Q: The target is a DUF4332 domain-containing protein from a candidate division KSB1 bacterium: MIMSKEPYHELINLGLGKRYAELLKATGVASVPELAERHPENLHLCLVVTNEEKKLVRKLPTLSKVAAWVEQARNSLTA

The starting antibody Fv, numbered sequentially along each chain, is: VH: EVKLLESGPGLVAPSESLSITCTISGFSITSNYVSWIRQPPGKGLEWLGVILDNGFTAFNSLFKSRLSITRDNSKSQVFLEMDSLQTDDTAMYYCAKENLLKGESYWGQGTSVTVSS VL: EIVMTQSPKFMSTSIGDRVNITCKATQNVEDELTWYQQKPGQSPQALIFLATSRATGVPARFTGSGSGTDFTLTINNVKSEDLADYFCLQTFGIQRTFGSGTKLEIK

Co-folded model of the target and the binder:
């Protein structure tokens, strides 16, 4: 099966909002499983670097917020 | 066991380029970021840049026009390149693997680079 | 760029004393502040992460406090092995920046 989904809808359903979901997608994180496997410090740096280039959000997420997103994604896969 | 080892040229003439290799064991550079830091003799620490687990890089803005960071995943090596060296680029150069949410910090022993005519 | 102003630059103290070293950030960095110790001839080692948490193996006489813009490393009951340079590092912004350092000497 090769049909694409709109995977950032999964991220929006976690409560991240469309702009942060777009920023995550731009870093290569487009689904809950992909988010759950990330190390928060690595992902935070990826988001910062990506937003410097693409200007997708006005306010960058904090490291603590990114760590919370990763934990939320991990919890949703085990629930 | 996490290990990082820097290897560089030692002595570089002014206006020439620097290439330093960080050889890594005990962790995956495709799952962890690696930072470069330098320390001029008798002075403080300067963050130079980072290569992320996905291969993206970011650089200290004071140096970014002269810096390049690349890697070879199959050899577990990260490379720092710096162009147009001057005498004030003389420093100990370090690579480091850190996870500062967990208080994990591993630095290489450093490699000394002297820029002299 | 977030500038970290560290003070004092030099401190001479006696064994058993209590020492405070401060870092002040030009912008709110929340708790994204790490303290490092660098003994003579060695690479830096993390002491405190997330402003207040001790790294594994760090003696309890080292404590970190503060958040936002004002941070303090406290060394209680200074020992001879605490002779070192101390640095803070902020990791909030794209540009990671170290404080200028504090040299701690024993009288």

A: All structures and binding effects here are computed predictions and may be mistaken.

Q: What does changing heavy tyrosine 33 to valine and heavy leucine 100 to glycine do to affinity?

A: It reduces predicted affinity. Heavy Tyr33 hydrogen-bonds to target Glu41 and lies against Asn42 and Leu45, while heavy Leu100 also contacts Glu41. The mutant cannot be placed reliably, perhaps because both replacements remove bulk there.

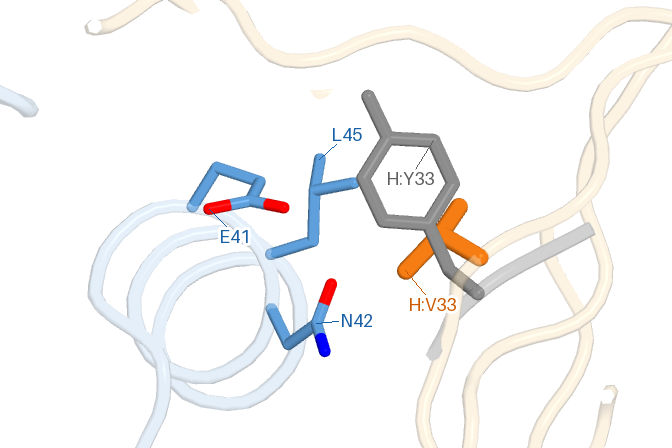
Heavy tyrosine 33 (gray, old) to valine (orange, new), with target Glu41, Asn42 and Leu45 (blue). Here and below, any dashes link polar atoms that lie close in one sampled model; the text goes by what most predictions agree on, which may be fewer bonds.

Q: What would you expect from heavy leucine 100 to tyrosine with light glutamate 32 to aspartate?

A: Weaker binding, probably. Light Glu32 hydrogen-bonds to the backbone of target Leu63. Aspartate may fall short, or tyrosine may crowd target Glu41, but the modelled complex is too uncertain to tell.

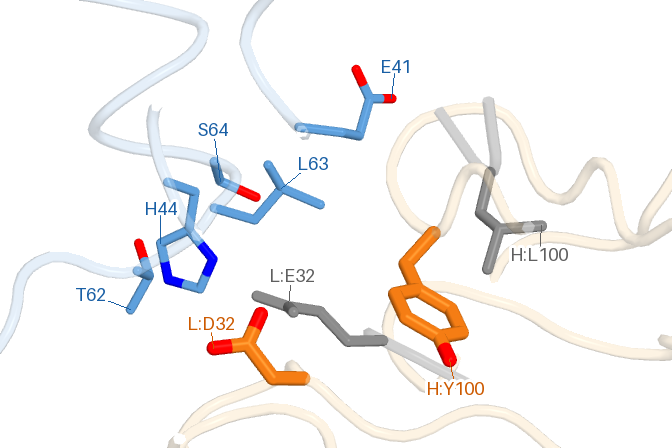
Heavy leucine 100 to tyrosine and light glutamate 32 to aspartate, near target Glu41 and Leu63.

Q: Does the binder attach better after heavy aspartate 53 to glutamate and heavy leucine 101 to methionine?

A: No, it is predicted to attach less well. Heavy Asp53 forms a salt bridge with target Arg38, and heavy Leu101 nestles among target Pro40, Leu63 and Ala67. Similar chemistry yields no dependable pose, suggesting that length and shape matter.

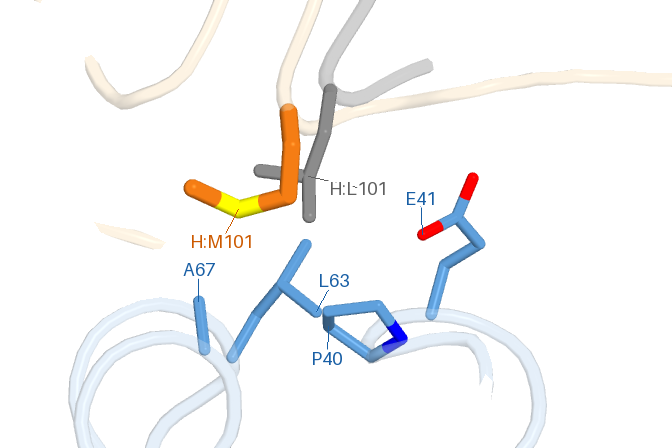
Heavy leucine 101 to methionine, near target Pro40, Leu63 and Ala67.

Q: Is the mutant with heavy serine 31 to glutamate and light arginine 96 to proline predicted to bind better?

A: No, predicted worse. The backbone of heavy Ser31 bonds to target Asn42, and light Arg96 rests on target Leu45. The new contacts are unclear, though proline could distort its loop.

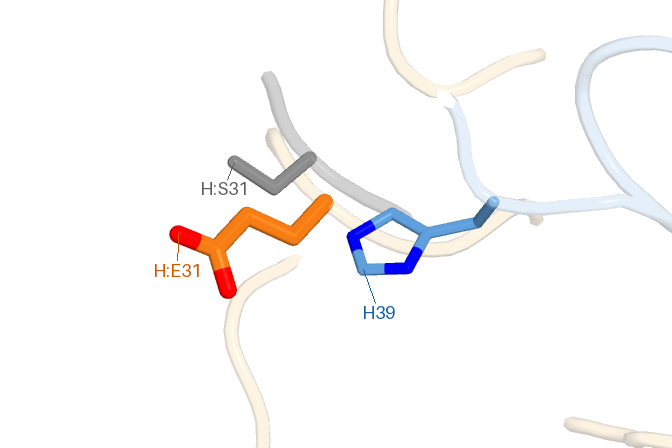
Heavy serine 31 to glutamate, near target His39.

Q: How do heavy leucine 100 to valine and light glutamate 32 to leucine affect affinity?

A: They leave predicted affinity about level, so the start remains the running best. Heavy Val100 keeps the packing and backbone hydrogen bond to target Glu41. Light Leu32 loses the bond to target Leu63, but new heavy-chain contacts with target Cys46 and Val49 may compensate.

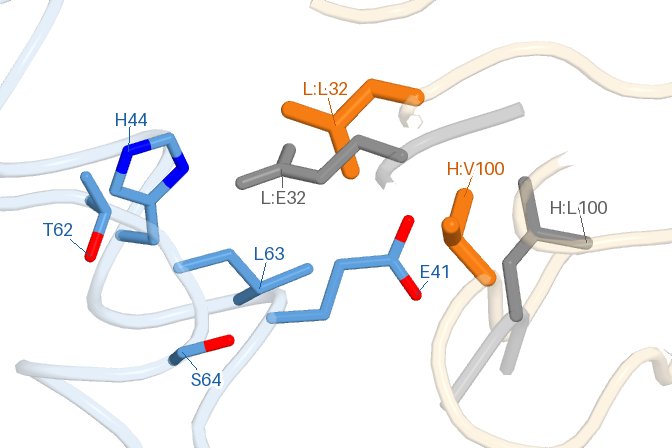
Heavy leucine 100 to valine and light glutamate 32 to leucine, near target Glu41 and Leu63.

Q: What should follow from heavy leucine 52 to glycine and heavy aspartate 53 to serine?

A: Expect weaker binding. Glycine has no side chain to cover target Leu45 and Cys46, and serine lacks the charge to pair with target Arg38. Either could explain why no convincing complex emerges.

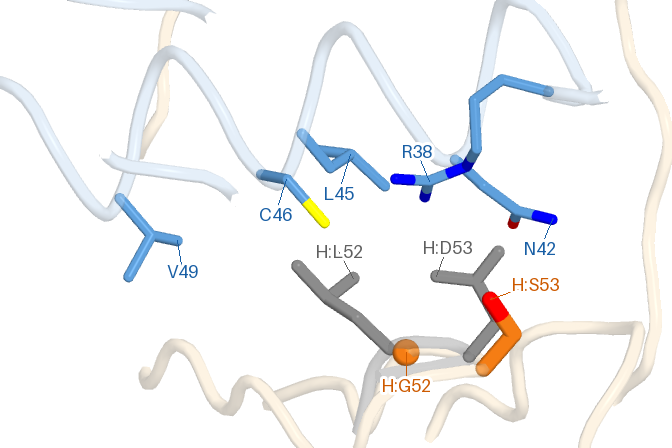
Heavy leucine 52 to glycine and aspartate 53 to serine, overlaid on the earlier pose near target Arg38, Leu45 and Cys46.

Q: Does it hold on better with heavy asparagine 99 to aspartate and heavy leucine 101 to proline?

A: No, less well in the prediction. Aspartate could repel nearby target Glu41, and proline could disturb the fit against target Pro40, Leu63 and Ala67. Without a trustworthy pose, both remain guesses.

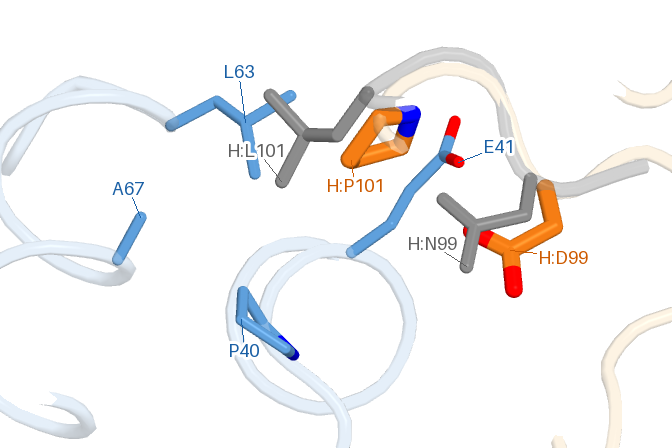
Heavy asparagine 99 to aspartate and leucine 101 to proline, near target Glu41 and Leu63.

Q: Do heavy phenylalanine 56 to arginine and heavy leucine 100 to histidine make a better binder?

A: Yes, predicted far better, and this becomes the running best. Heavy Phe56 has no lasting contact, whereas arginine lies along target Val49, hydrogen-bonds to Thr50 and forms a salt bridge with Glu53. Heavy His100 keeps leucine's contacts with target Glu41. Arginine's reach and charge are a plausible cause, although the replacements come together.

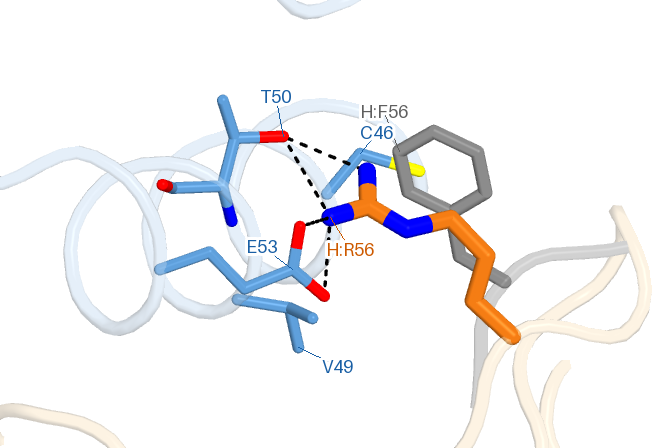
Heavy phenylalanine 56 to arginine, near target Val49, Thr50 and Glu53.

Q: What happens to affinity with heavy asparagine 54 to leucine and heavy arginine 56 to alanine?

A: Predicted affinity falls sharply. Alanine gives up the contacts with target Val49, Thr50 and Glu53, while heavy position 54 only grazes the target either way. This supports a role for arginine without isolating it.

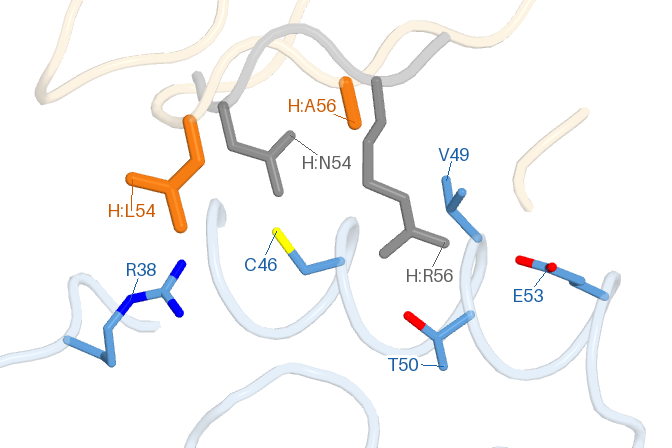
Heavy asparagine 54 to leucine and arginine 56 to alanine, near target Arg38, Thr50 and Glu53.

Q: What would you expect from heavy serine 31 to glutamate with light isoleucine 94 to alanine?

A: Expect stronger binding, and both join the running best. Heavy Glu31 keeps the backbone bond to target Asn42. Light Ala94 retains target Val48 and Val49 and adds Glu52. Heavy Arg56 leaves target Val49, but heavy Val50, heavy Ala58 and light Phe92 now meet target Leu45, Val49 and Leu60, respectively. The smaller side chain may let the surfaces settle closer.

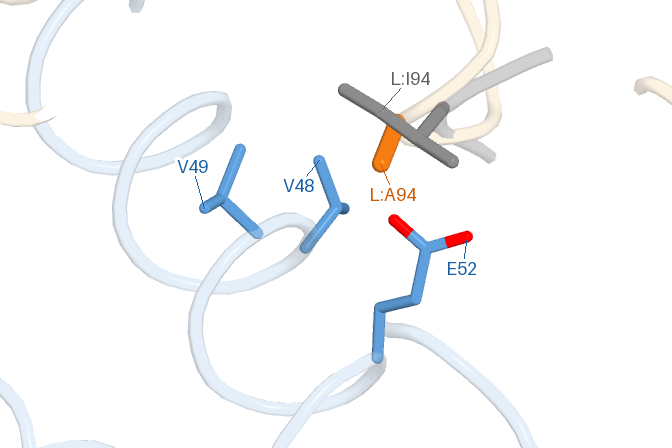
Light isoleucine 94 to alanine, near target Val48, Val49 and Glu52.

Q: Does it attach better after heavy tyrosine 33 to asparagine and light glutamate 32 to serine?

A: No, modelled attachment weakens. The hydrogen bonds these positions make to target Glu41 and Leu63 disappear, and both new residues merely brush the surface. Polarity without reach seems insufficient.

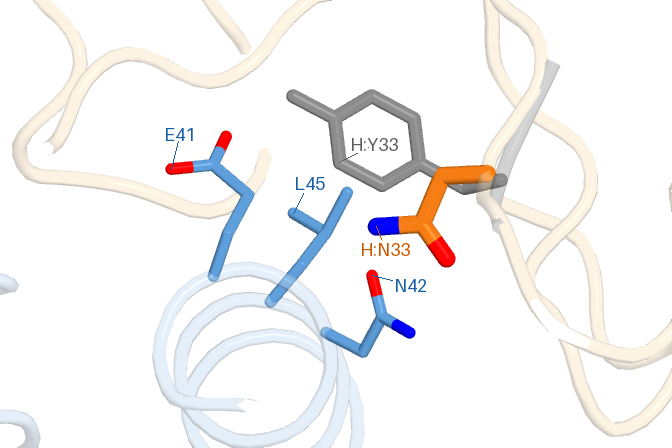
Heavy tyrosine 33 to asparagine, near target Glu41, Asn42 and Leu45.

Q: Is the mutant with heavy leucine 101 to phenylalanine and light alanine 94 to isoleucine a better binder?

A: No, predicted worse. Phenylalanine keeps target Leu63 and Ala67 but loses Pro40. Isoleucine touches the same residues as alanine, yet the contacts of heavy Val50, heavy Ala58 and light Phe92 vanish, as though added bulk holds the surfaces apart.

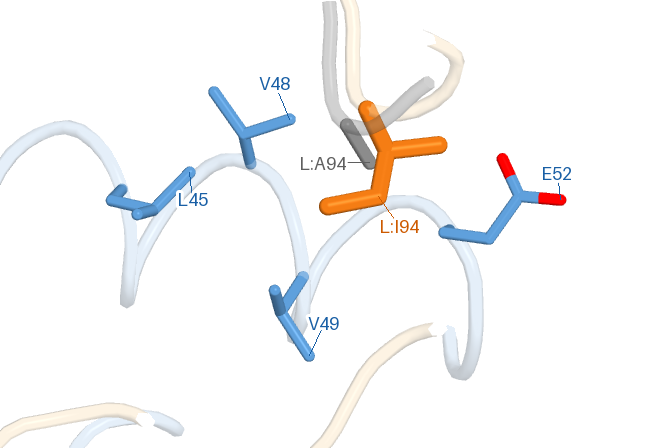
Light alanine 94 to isoleucine, near target Val48, Val49 and Glu52.

Q: What do heavy tyrosine 33 to valine and heavy asparagine 99 to aspartate do to affinity?

A: They lower predicted affinity. Both original residues contact target Glu41. Valine still reaches target Leu45 but cannot supply tyrosine's hydrogen bond, and aspartate puts a negative charge beside Glu41, probably repelling it.

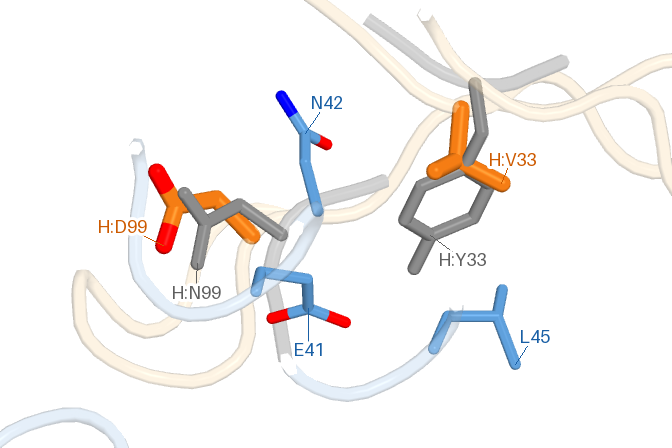
Heavy tyrosine 33 to valine and asparagine 99 to aspartate, near target Glu41 and Leu45.

Q: What is likely with heavy glutamate 98 to arginine and light arginine 96 to isoleucine?

A: Expect much weaker binding. Both positions have at most marginal target contact before and after, which does not explain so large a drop. Packing on target Leu45, Val49 and Leu60 is lost elsewhere, so the effect may be indirect.

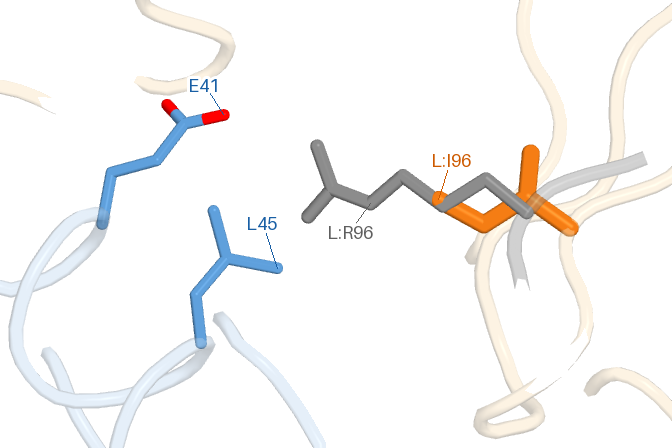
Light arginine 96 to isoleucine, near target Glu41 and Leu45.

Q: Is attachment better with heavy leucine 52 to isoleucine and heavy histidine 100 to phenylalanine?

A: No, it is computed to be weaker. Isoleucine, branching nearer the backbone, keeps target Leu45 and Cys46 but misses Val49. Phenylalanine loses histidine's packing and backbone bond to target Glu41 and only skims Leu63.

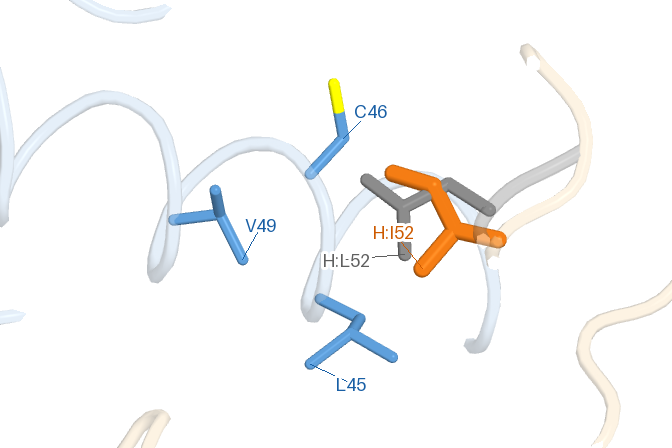
Heavy leucine 52 to isoleucine, near target Leu45, Cys46 and Val49.

Q: Do heavy tyrosine 33 to leucine and heavy leucine 101 to threonine give a better binder?

A: No, predicted far worse. Heavy Leu33 loses target Leu45 and the hydrogen bond to Glu41. The smaller, polar threonine keeps target Leu63 but leaves Pro40 and Ala67. New bonds to target Glu41 from heavy His100 and light Arg96 apparently cannot compensate.

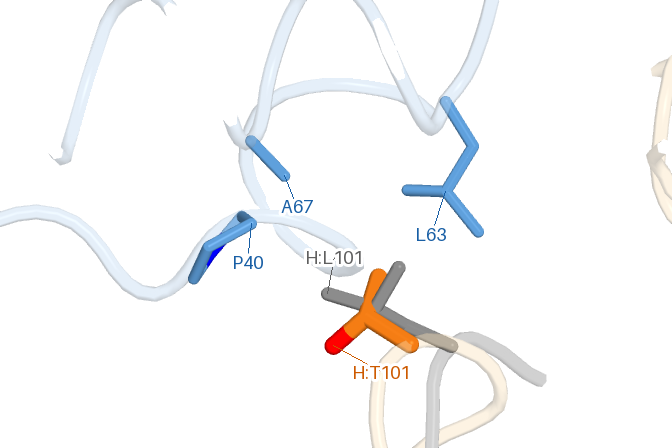
Heavy leucine 101 to threonine, near target Pro40, Leu63 and Ala67.

Q: How does affinity respond to heavy tyrosine 33 to proline and light glutamate 32 to isoleucine?

A: It is predicted to drop steeply. Proline contacts target Asn42 in place of Glu41 and Leu45. Isoleucine still rests on target Leu63, but loses Thr62, and its nonpolar side chain cannot bond to the Leu63 backbone.

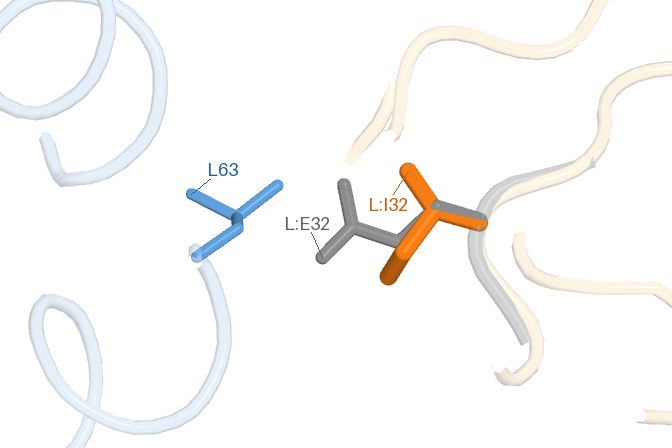
Light glutamate 32 to isoleucine near target Leu63, with the old binder overlaid on the new pose.

Q: What would you expect from heavy aspartate 53 to tyrosine and light arginine 96 to leucine?

A: Expect roughly unchanged binding, and the running best stays. Tyrosine gives up the salt bridge to target Arg38 but keeps Asn42 and adds Cys46, so ring packing may offset the loss. Light Leu96 sheds arginine's faint contacts with target Glu41 and Leu45.

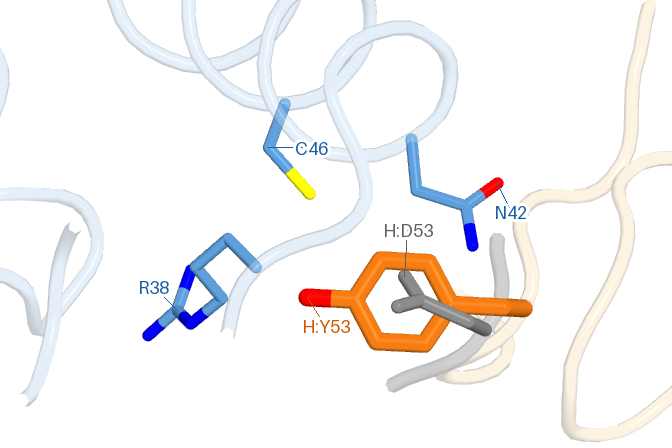
Heavy aspartate 53 to tyrosine, near target Arg38, Asn42 and Cys46.

Q: Which design is best overall?

A: The one carrying heavy serine 31 to glutamate, heavy phenylalanine 56 to arginine, heavy leucine 100 to histidine and light isoleucine 94 to alanine. Its interface is confidently modelled, and it is predicted to bind far better than the start: VH: EVKLLESGPGLVAPSESLSITCTISGFSITENYVSWIRQPPGKGLEWLGVILDNGRTAFNSLFKSRLSITRDNSKSQVFLEMDSLQTDDTAMYYCAKENHLKGESYWGQGTSVTVSS VL: EIVMTQSPKFMSTSIGDRVNITCKATQNVEDELTWYQQKPGQSPQALIFLATSRATGVPARFTGSGSGTDFTLTINNVKSEDLADYFCLQTFGAQRTFGSGTKLEIK

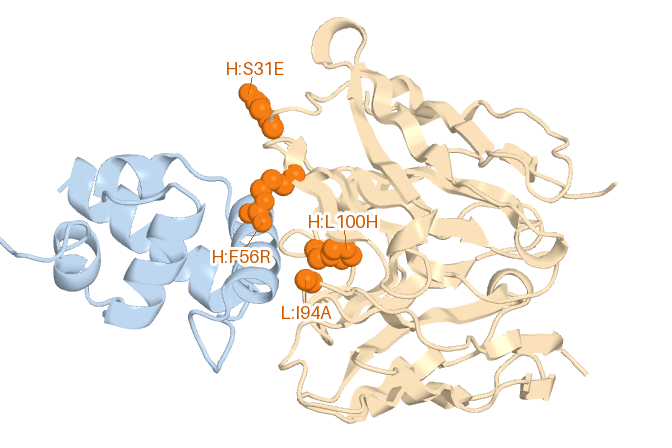
The final complex, with the target pale blue, the binder pale orange and the changed side chains as orange spheres.

Q: What does this target want from a binder?

A: The predictions favor polar partners around well-fitted hydrophobic contacts. Target Glu41 is met by heavy Tyr33, neutral heavy Asn99 and the backbone of heavy His100. Long, positive heavy Arg56 reaches target Thr50 and Glu53, and light Glu32 bonds to the target Leu63 backbone.

For packing, they favor leucine at heavy 52 against target Leu45, Cys46 and Val49, leucine at heavy 101 against target Pro40, Leu63 and Ala67, and a small residue at light 94. Tyrosine at heavy 53 and leucine at light 32 are each tolerated in one pairing.

Because replacements come in pairs, these preferences are inferences. The predictions argue against removing the heavy Tyr33 ring, shortening heavy Arg56, reshaping either packing leucine, adding negative charge beside target Glu41, or changing the charges at heavy 98 and light 96 together.